A binder for this site on the regulatory protein MgsR faced a mixed chemical problem: a small aliphatic patch lay among asparagine amides and positively charged side chains, so nonpolar and polar groups had to be accommodated side by side. A 79-residue helical minibinder was edited against this surface in successive steps, each applied to and compared with the parent sequence, meaning the best design up to that point. All structures were predicted, and each effect reflects a computed assessment of the interface rather than a measurement.

Target sequence: MSYIFLQYPKCSTCKKAQNWLNWNKVSYESRHIVDETPSIDELTTWIEKSGLPVEKFFNSNGIVYKNMGLKDKLPEMSKEEKIDLLSTNGMLIKRPIFVSDNLVLIGFKEADWKKILEL

Starting binder sequence: QNRLEAIRRRKRRLIRRLRRLLRLFRRIGSDNDEHIRLIEVALRVLEDEDVSEDEIQDVDEFVEDQEDQYEEAAEQAQQ

This is the structural model for those sequences.
């Protein structure tokens, strides 16, 4: 089972998730969400696997999100346009993301991660 | 009450750091003014009376990142 942990180094939630993964001896490959921004294909796959609406993949508390006025613009965009936008700027993407062939976890919630990872 | 005061102190510290960054980036002539634009948005977020703690945390992370980016930009400008 190969896990990828997408994170942003300054993100306190990402630091918490990483410490939790390490404490539980979970093996993963780390990926910088801005330097190696997910592609359209990756995002499409992960959003489908997650069963979540695409809006859940946006960092709605973020400065870039607010600068672009996305609260008012997203309802008028297609799903494909939203995915394209996410792929252009990793600062728009909610983090951390923990992915494998079989799962997608977005945003760190310790209880949810513990349950889904069976720890 | 003490929690509300702690939040207010955190906001004031962040506002001071953002205002300093705004002055610093303006001096070195940012190419597309993107730093200035984002810093101004962050200031407006903190000035909103209804700002959430999650939003304040995101600003904190943004400020730390912009301070690092300023140091890099300042080194390049000095030649």

In the starting model, Leu38, Val41, Ala42 and Val45 of binder helix 2 covered the target surface formed by Ile63, Val64, Lys66 and Asn67. From helix 3, Phe62 also met target Ile63, while Glu55, Glu61 and Asp68 formed salt bridges with target Lys66, Arg95 and Lys10, respectively.

In step 1, Glu55Leu decreased predicted affinity sharply. The binder glutamate had rested against target Asn61 and Lys66, pairing its charge with the lysine. With leucine, the binder could not be placed reliably, so no new contacts could be described. Putting a hydrocarbon between these polar partners was a plausible cause, and the starting design remained the parent sequence.

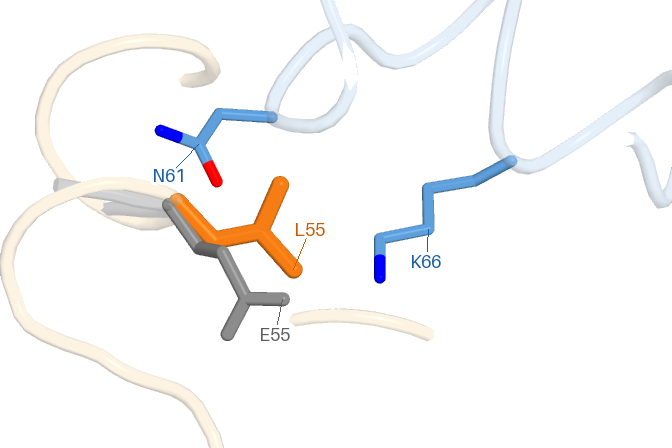
Glu55Leu beside target Asn61 and Lys66, with the old side chain in gray, the new one in orange and target residues in blue. Throughout, dashed lines are the polar contacts of just the one model drawn; the text counts only contacts that most of the models share.

In step 2, Val41Thr + Asp68Glu increased predicted affinity. Binder Val41 had lain against target Ile63 and Asn67. Threonine, similar in shape but bearing a hydroxyl, kept those contacts, reached target Lys66 and hydrogen-bonded to Asn67. On helix 3, the longer Glu68 preserved the salt bridge to target Lys10 and now packed against that residue, as did binder Asp65. Either replacement could have been responsible, and both entered the parent sequence.

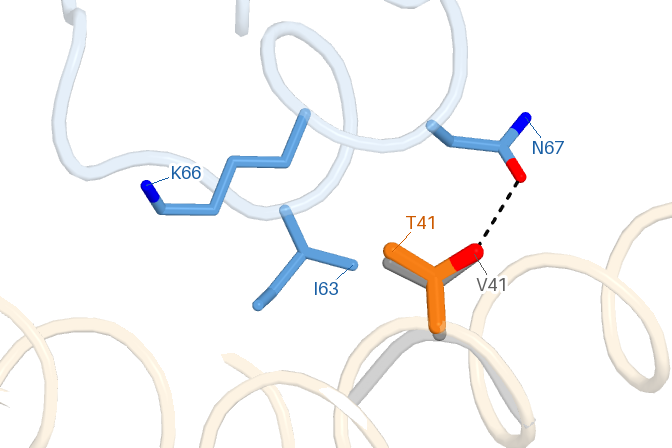
Val41Thr with target Ile63, Lys66 and Asn67.

Step 3, Arg8Glu, left predicted affinity essentially unchanged. Neither side chain at this helix 1 position made lasting contact with the target, which probably explained why a charge reversal was tolerated. It was not carried forward.

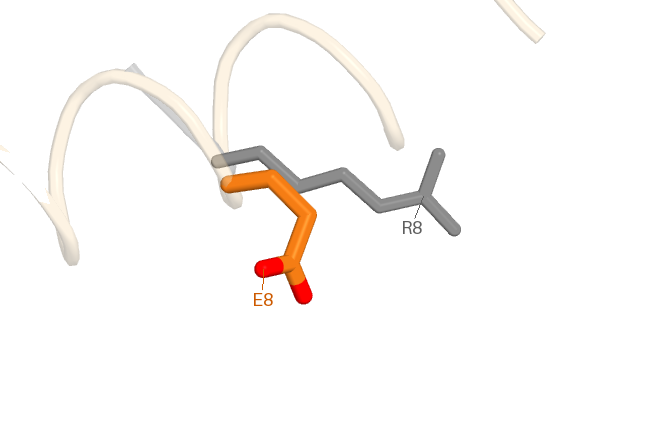
Arg8Glu, with no target residue near enough to draw.

Glu40Gln, in step 4, had no appreciable effect on predicted affinity. Although next to binder Thr41 on helix 2, this position engaged the target neither as an acid nor as an amide, so its charge appeared dispensable. Glu40 was retained.

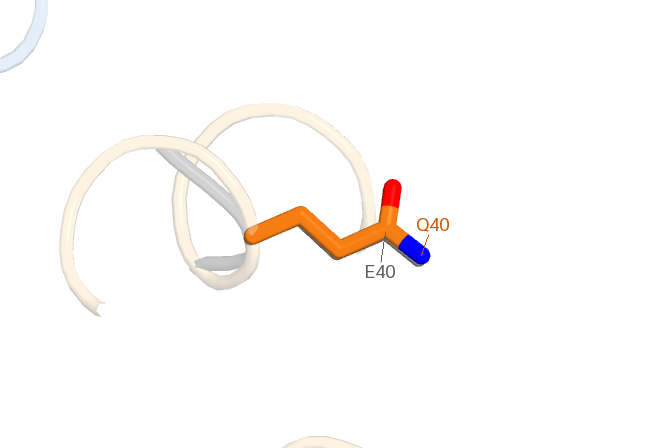
Glu40Gln, with no target residue within drawing range.

Step 5 introduced Asp58Thr + Phe62Glu on helix 3, and predicted affinity decreased steeply. Binder Asp58 had hydrogen-bonded to target Asn59 and contacted Asn61 and Gly62, while binder Phe62 had covered target Ile63. The variant yielded no dependable bound arrangement and was discarded. A carboxylate would be a poor substitute for an aromatic ring beside isoleucine, and later steps suggested that Asp58 was dispensable, but neither replacement was tested alone.

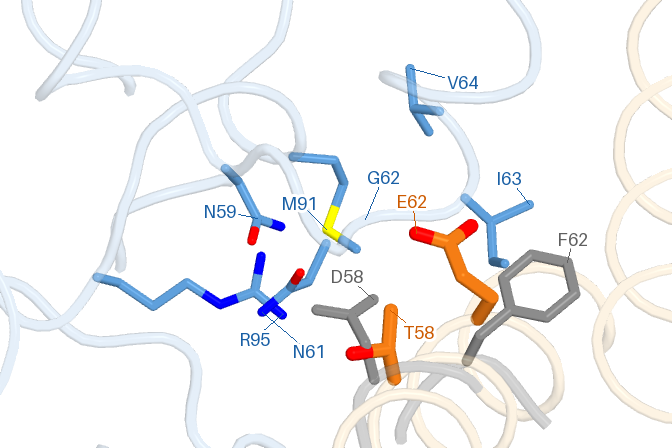
Asp58Thr + Phe62Glu among target residues including Asn59, Asn61, Gly62 and Ile63.

With Arg37Ser in step 6, predicted affinity increased. The helix 2 arginine had only grazed target Asn67, whereas serine hydrogen-bonded to it through both backbone and side chain. A short hydroxyl-bearing residue probably fitted this amide better than a long, flexible cation. Although binder Asp58 lost its hydrogen bond to target Asn59, the variant became the parent sequence.

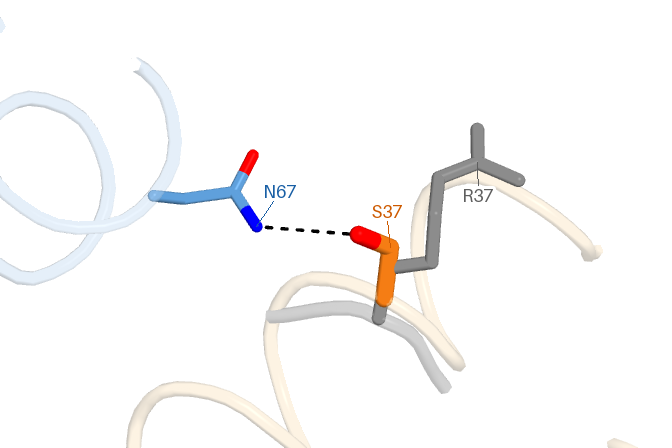
Arg37Ser next to target Asn67.

Step 7, Ile15Arg + His35Glu, produced a large decrease in predicted affinity. Neither position, on helices 1 and 2 respectively, touched the target consistently before or after, so the contacts offered no explanation. The new charges may have disturbed the binder's own fold. The pair was dropped.

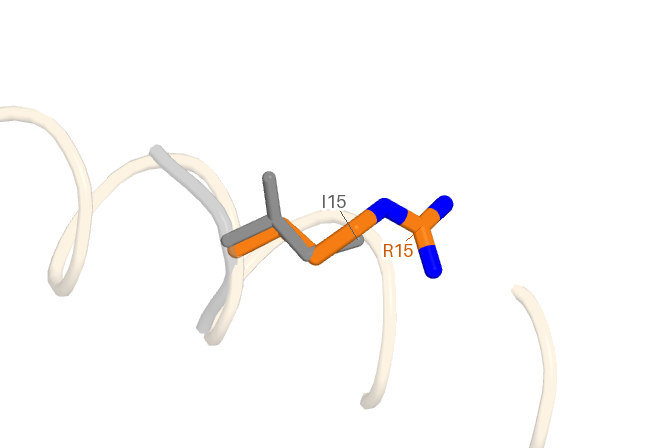
Ile15Arg, with no target residue close enough to appear.

After Leu24Gln + Asn32Gly in step 8, predicted affinity stayed about level. Binder position 24 lay in helix 1 and position 32 in a loop, and neither the old nor the new residues held on to the target. Added polarity and flexibility seemed tolerable there, but the replacements were not adopted.

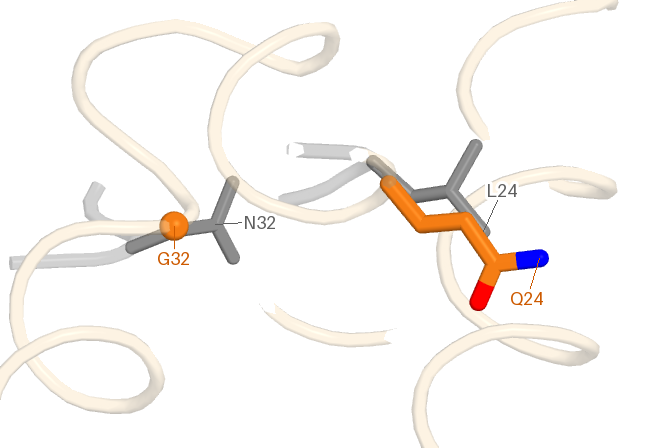
Leu24Gln + Asn32Gly, with no target residue near enough to show.

In step 9, Asp60Glu made little difference to predicted affinity. Lengthening this helix 3 acid by a methylene preserved its charge and left it, as before, without a stable partner on the target. The parent sequence kept Asp60.

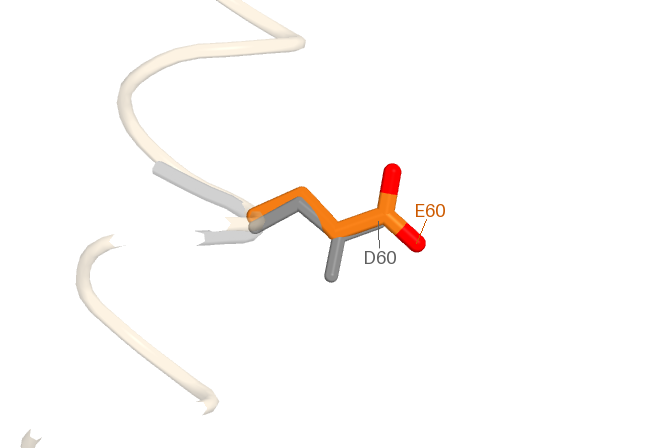
Asp60Glu, with no target residue in drawing range.

Glu71Gln, in step 10, left predicted affinity much as it was. This helix 3 position had no persistent target contact in either form. The hydrogen bond from binder Asp58 to target Asn59 reappeared without evident benefit, suggesting that it contributed little. The replacement was set aside.

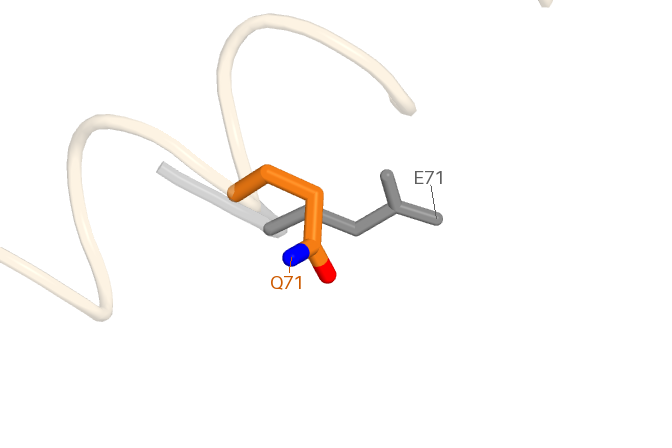
Glu71Gln, with no target residue close enough to draw.

Step 11 combined Glu55Gln + Glu64Leu on helix 3 and decreased predicted affinity. Binder Gln55 still lay against target Asn61 and Lys66 but, being neutral, could not form the salt bridge. Binder Leu64 contacted target Lys10, as the glutamate had. Loss of the ion pair was a likely cause, consistent with step 1, although a cost from the leucine could not be excluded. Neither was kept.

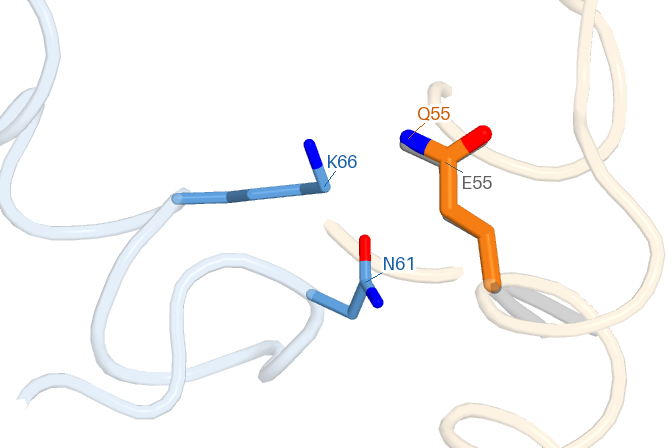
Glu55Gln with target Asn61 and Lys66.

For Val59Ala in step 12, predicted affinity was roughly unchanged. Valine and alanine alike only brushed target Ile63 from helix 3, which suggested a peripheral role. Elsewhere, binder Leu38 lost contact with Ile63, and binder Asp58 regained its hydrogen bond to target Asn59. Val59 stayed in the parent sequence.

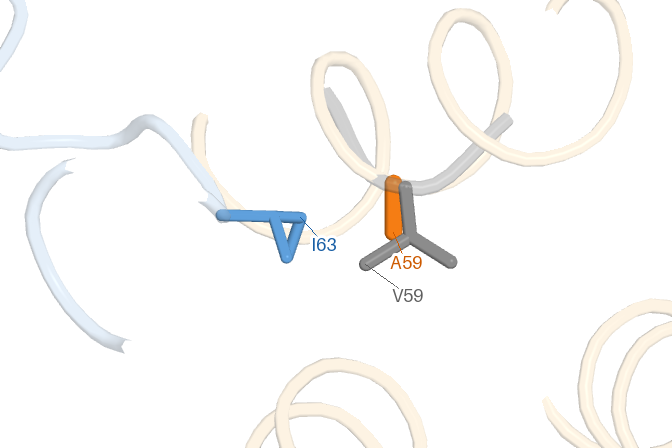
Val59Ala near target Ile63.

Step 13, Glu64Ala, neither increased nor decreased predicted affinity appreciably. Alanine maintained the contact with target Lys10. Binder Glu64 had formed no salt bridge to this lysine, which was paired with binder Glu68, so its charge was apparently not needed. The replacement was not retained.

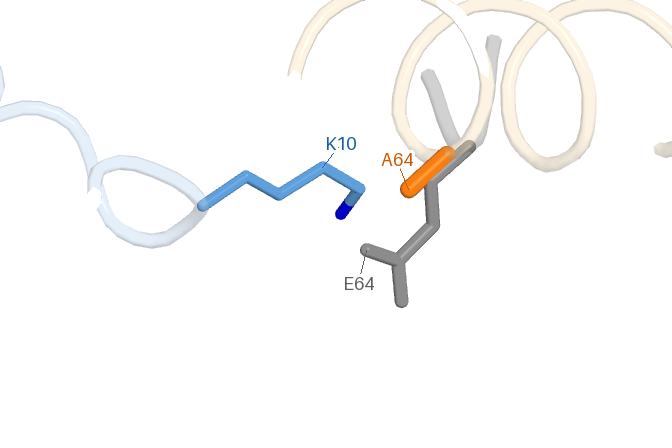
Glu64Ala beside target Lys10.

With Asp58Gly in step 14, predicted affinity held about steady. The binder aspartate had leaned on target Asn61, whereas glycine made only glancing contact with Asn61 and Ile63. Binder Glu61 also lost its hydrogen bond to the side chain of target Ser12. Neither that bond nor the aspartate therefore seemed essential, though the parent sequence was left as it stood.

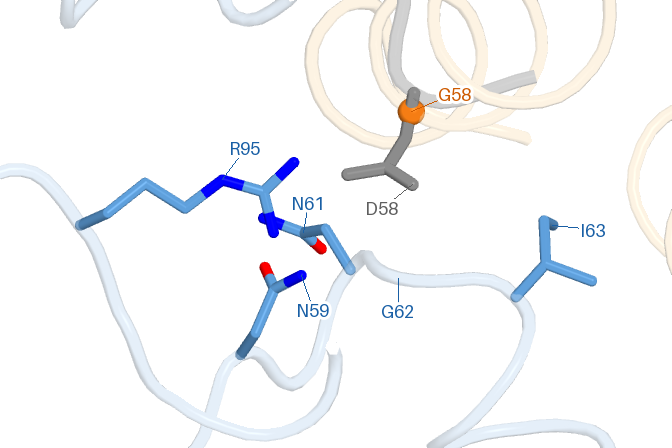
Asp58Gly with target Asn59, Asn61, Gly62, Ile63 and Arg95.

Glu55Gln + Glu61Ser, in step 15, led to a decrease in predicted affinity. Binder Gln55 stayed against target Asn61 but lost both packing and charge pairing with Lys66. Binder Glu61 had contacted target Lys10 and Cys11, hydrogen-bonded to the backbone and side chain of Ser12, and formed a salt bridge with Arg95. The shorter serine reached only Lys10, touching it and bonding to its backbone. The missing ion pairs probably mattered, but their shares could not be separated, and the variant was rejected.

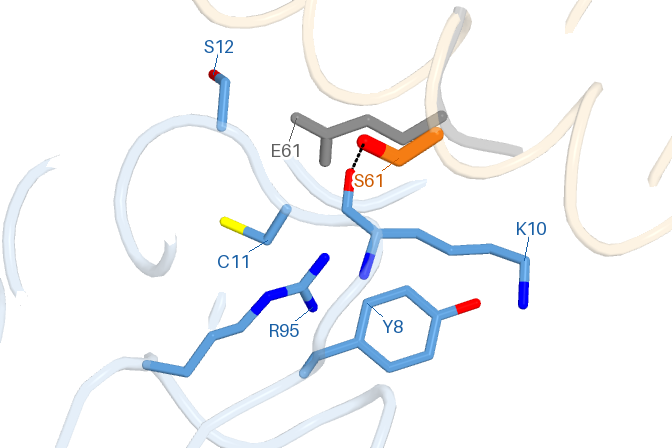
Glu61Ser with target Tyr8, Lys10, Cys11, Ser12 and Arg95.

In step 16, Ala42Tyr decreased predicted affinity greatly. Tyrosine contacted target Ile63 from helix 2, as alanine had, but the binder shifted on the target. Binder Leu38 came away from target Ile63 and Val64, and binder Ser37 lost its side-chain hydrogen bond to target Asn67. New contacts from binder Val45 to Ile63 and Asn67, and from binder Val51 to Ile63, did not compensate. The ring was probably too large for a space that had suited a methyl group, and Ala42 was kept.

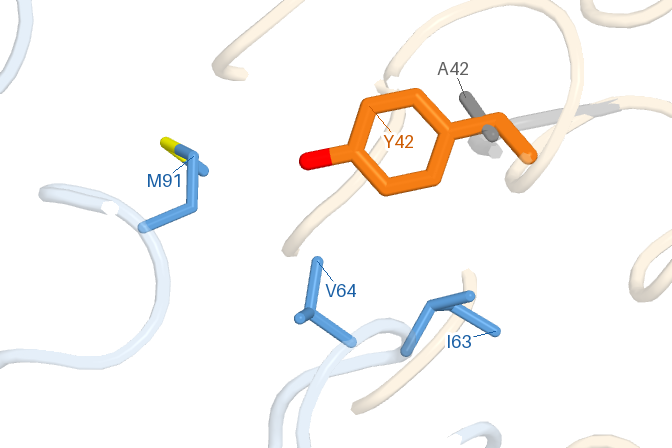
Ala42Tyr with target Ile63, Val64 and Met91, the old binder superimposed on the new pose.

Step 17 introduced Glu64Tyr, and predicted affinity decreased. Tyrosine lay against target Lys10 as glutamate had, but binder Asp65 lost contact with that lysine, and binder Glu61 lost its bond to the target Ser12 side chain. Meanwhile, binder Asp58 bonded to target Asn59, and binder Val59 settled against target Ile63. Because alanine had been tolerated here, added bulk was a likelier cause than lost charge. The replacement was discarded.

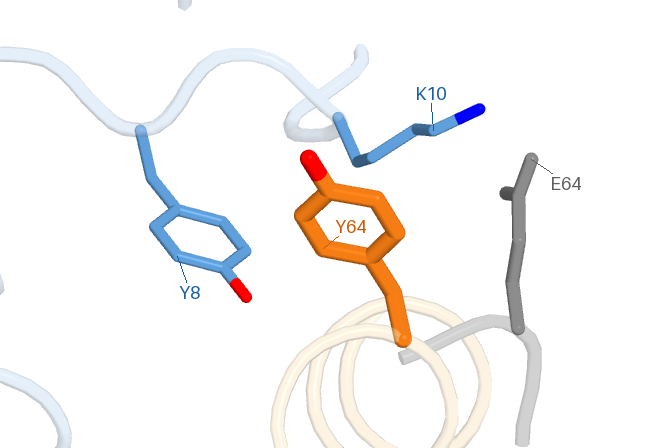
Glu64Tyr with target Tyr8 and Lys10.

The best design overall was the parent sequence established in step 6, carrying Arg37Ser + Val41Thr + Asp68Glu. Its predicted affinity was far higher than that of the starting design, and its interface was modelled with confidence.

Final binder sequence: QNRLEAIRRRKRRLIRRLRRLLRLFRRIGSDNDEHISLIETALRVLEDEDVSEDEIQDVDEFVEDQEEQYEEAAEQAQQ

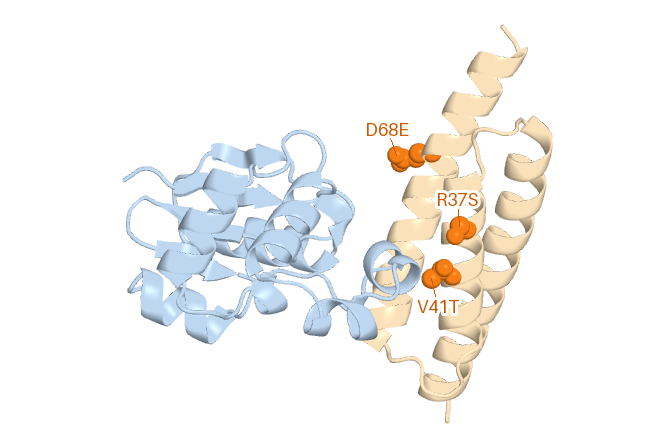
The whole final complex, with the target in pale blue, the binder in pale orange and side chains that differ from the start as orange spheres.

Taken together, the predictions favored a closely fitted nonpolar center bordered by hydrogen bonds and salt bridges. Binder Leu38, Ala42 and Phe62 gathered around target Ile63, with position 42 apparently needing a small side chain, while binder Val45 rested on target Lys66. Short hydroxyl-bearing residues suited target Asn67: serine at binder position 37 helped on its own, and threonine at 41 was favored jointly with Glu68. Along helix 3, the preferred design placed glutamates at 55, 61 and 68 opposite target Lys66, Arg95 and Lys10, with the most direct support for Glu55, and binder Asp65 hydrogen-bonded to target Tyr8.

On the binder, the predictions disfavored leucine at 55, tyrosine at 42 or 64, and the paired replacements that removed salt bridges or put an acid in place of Phe62. Positions 58 and 64 tolerated smaller residues, and most changes outside the interface were neutral, although Ile15Arg + His35Glu showed that residues without target contacts could not all be changed freely.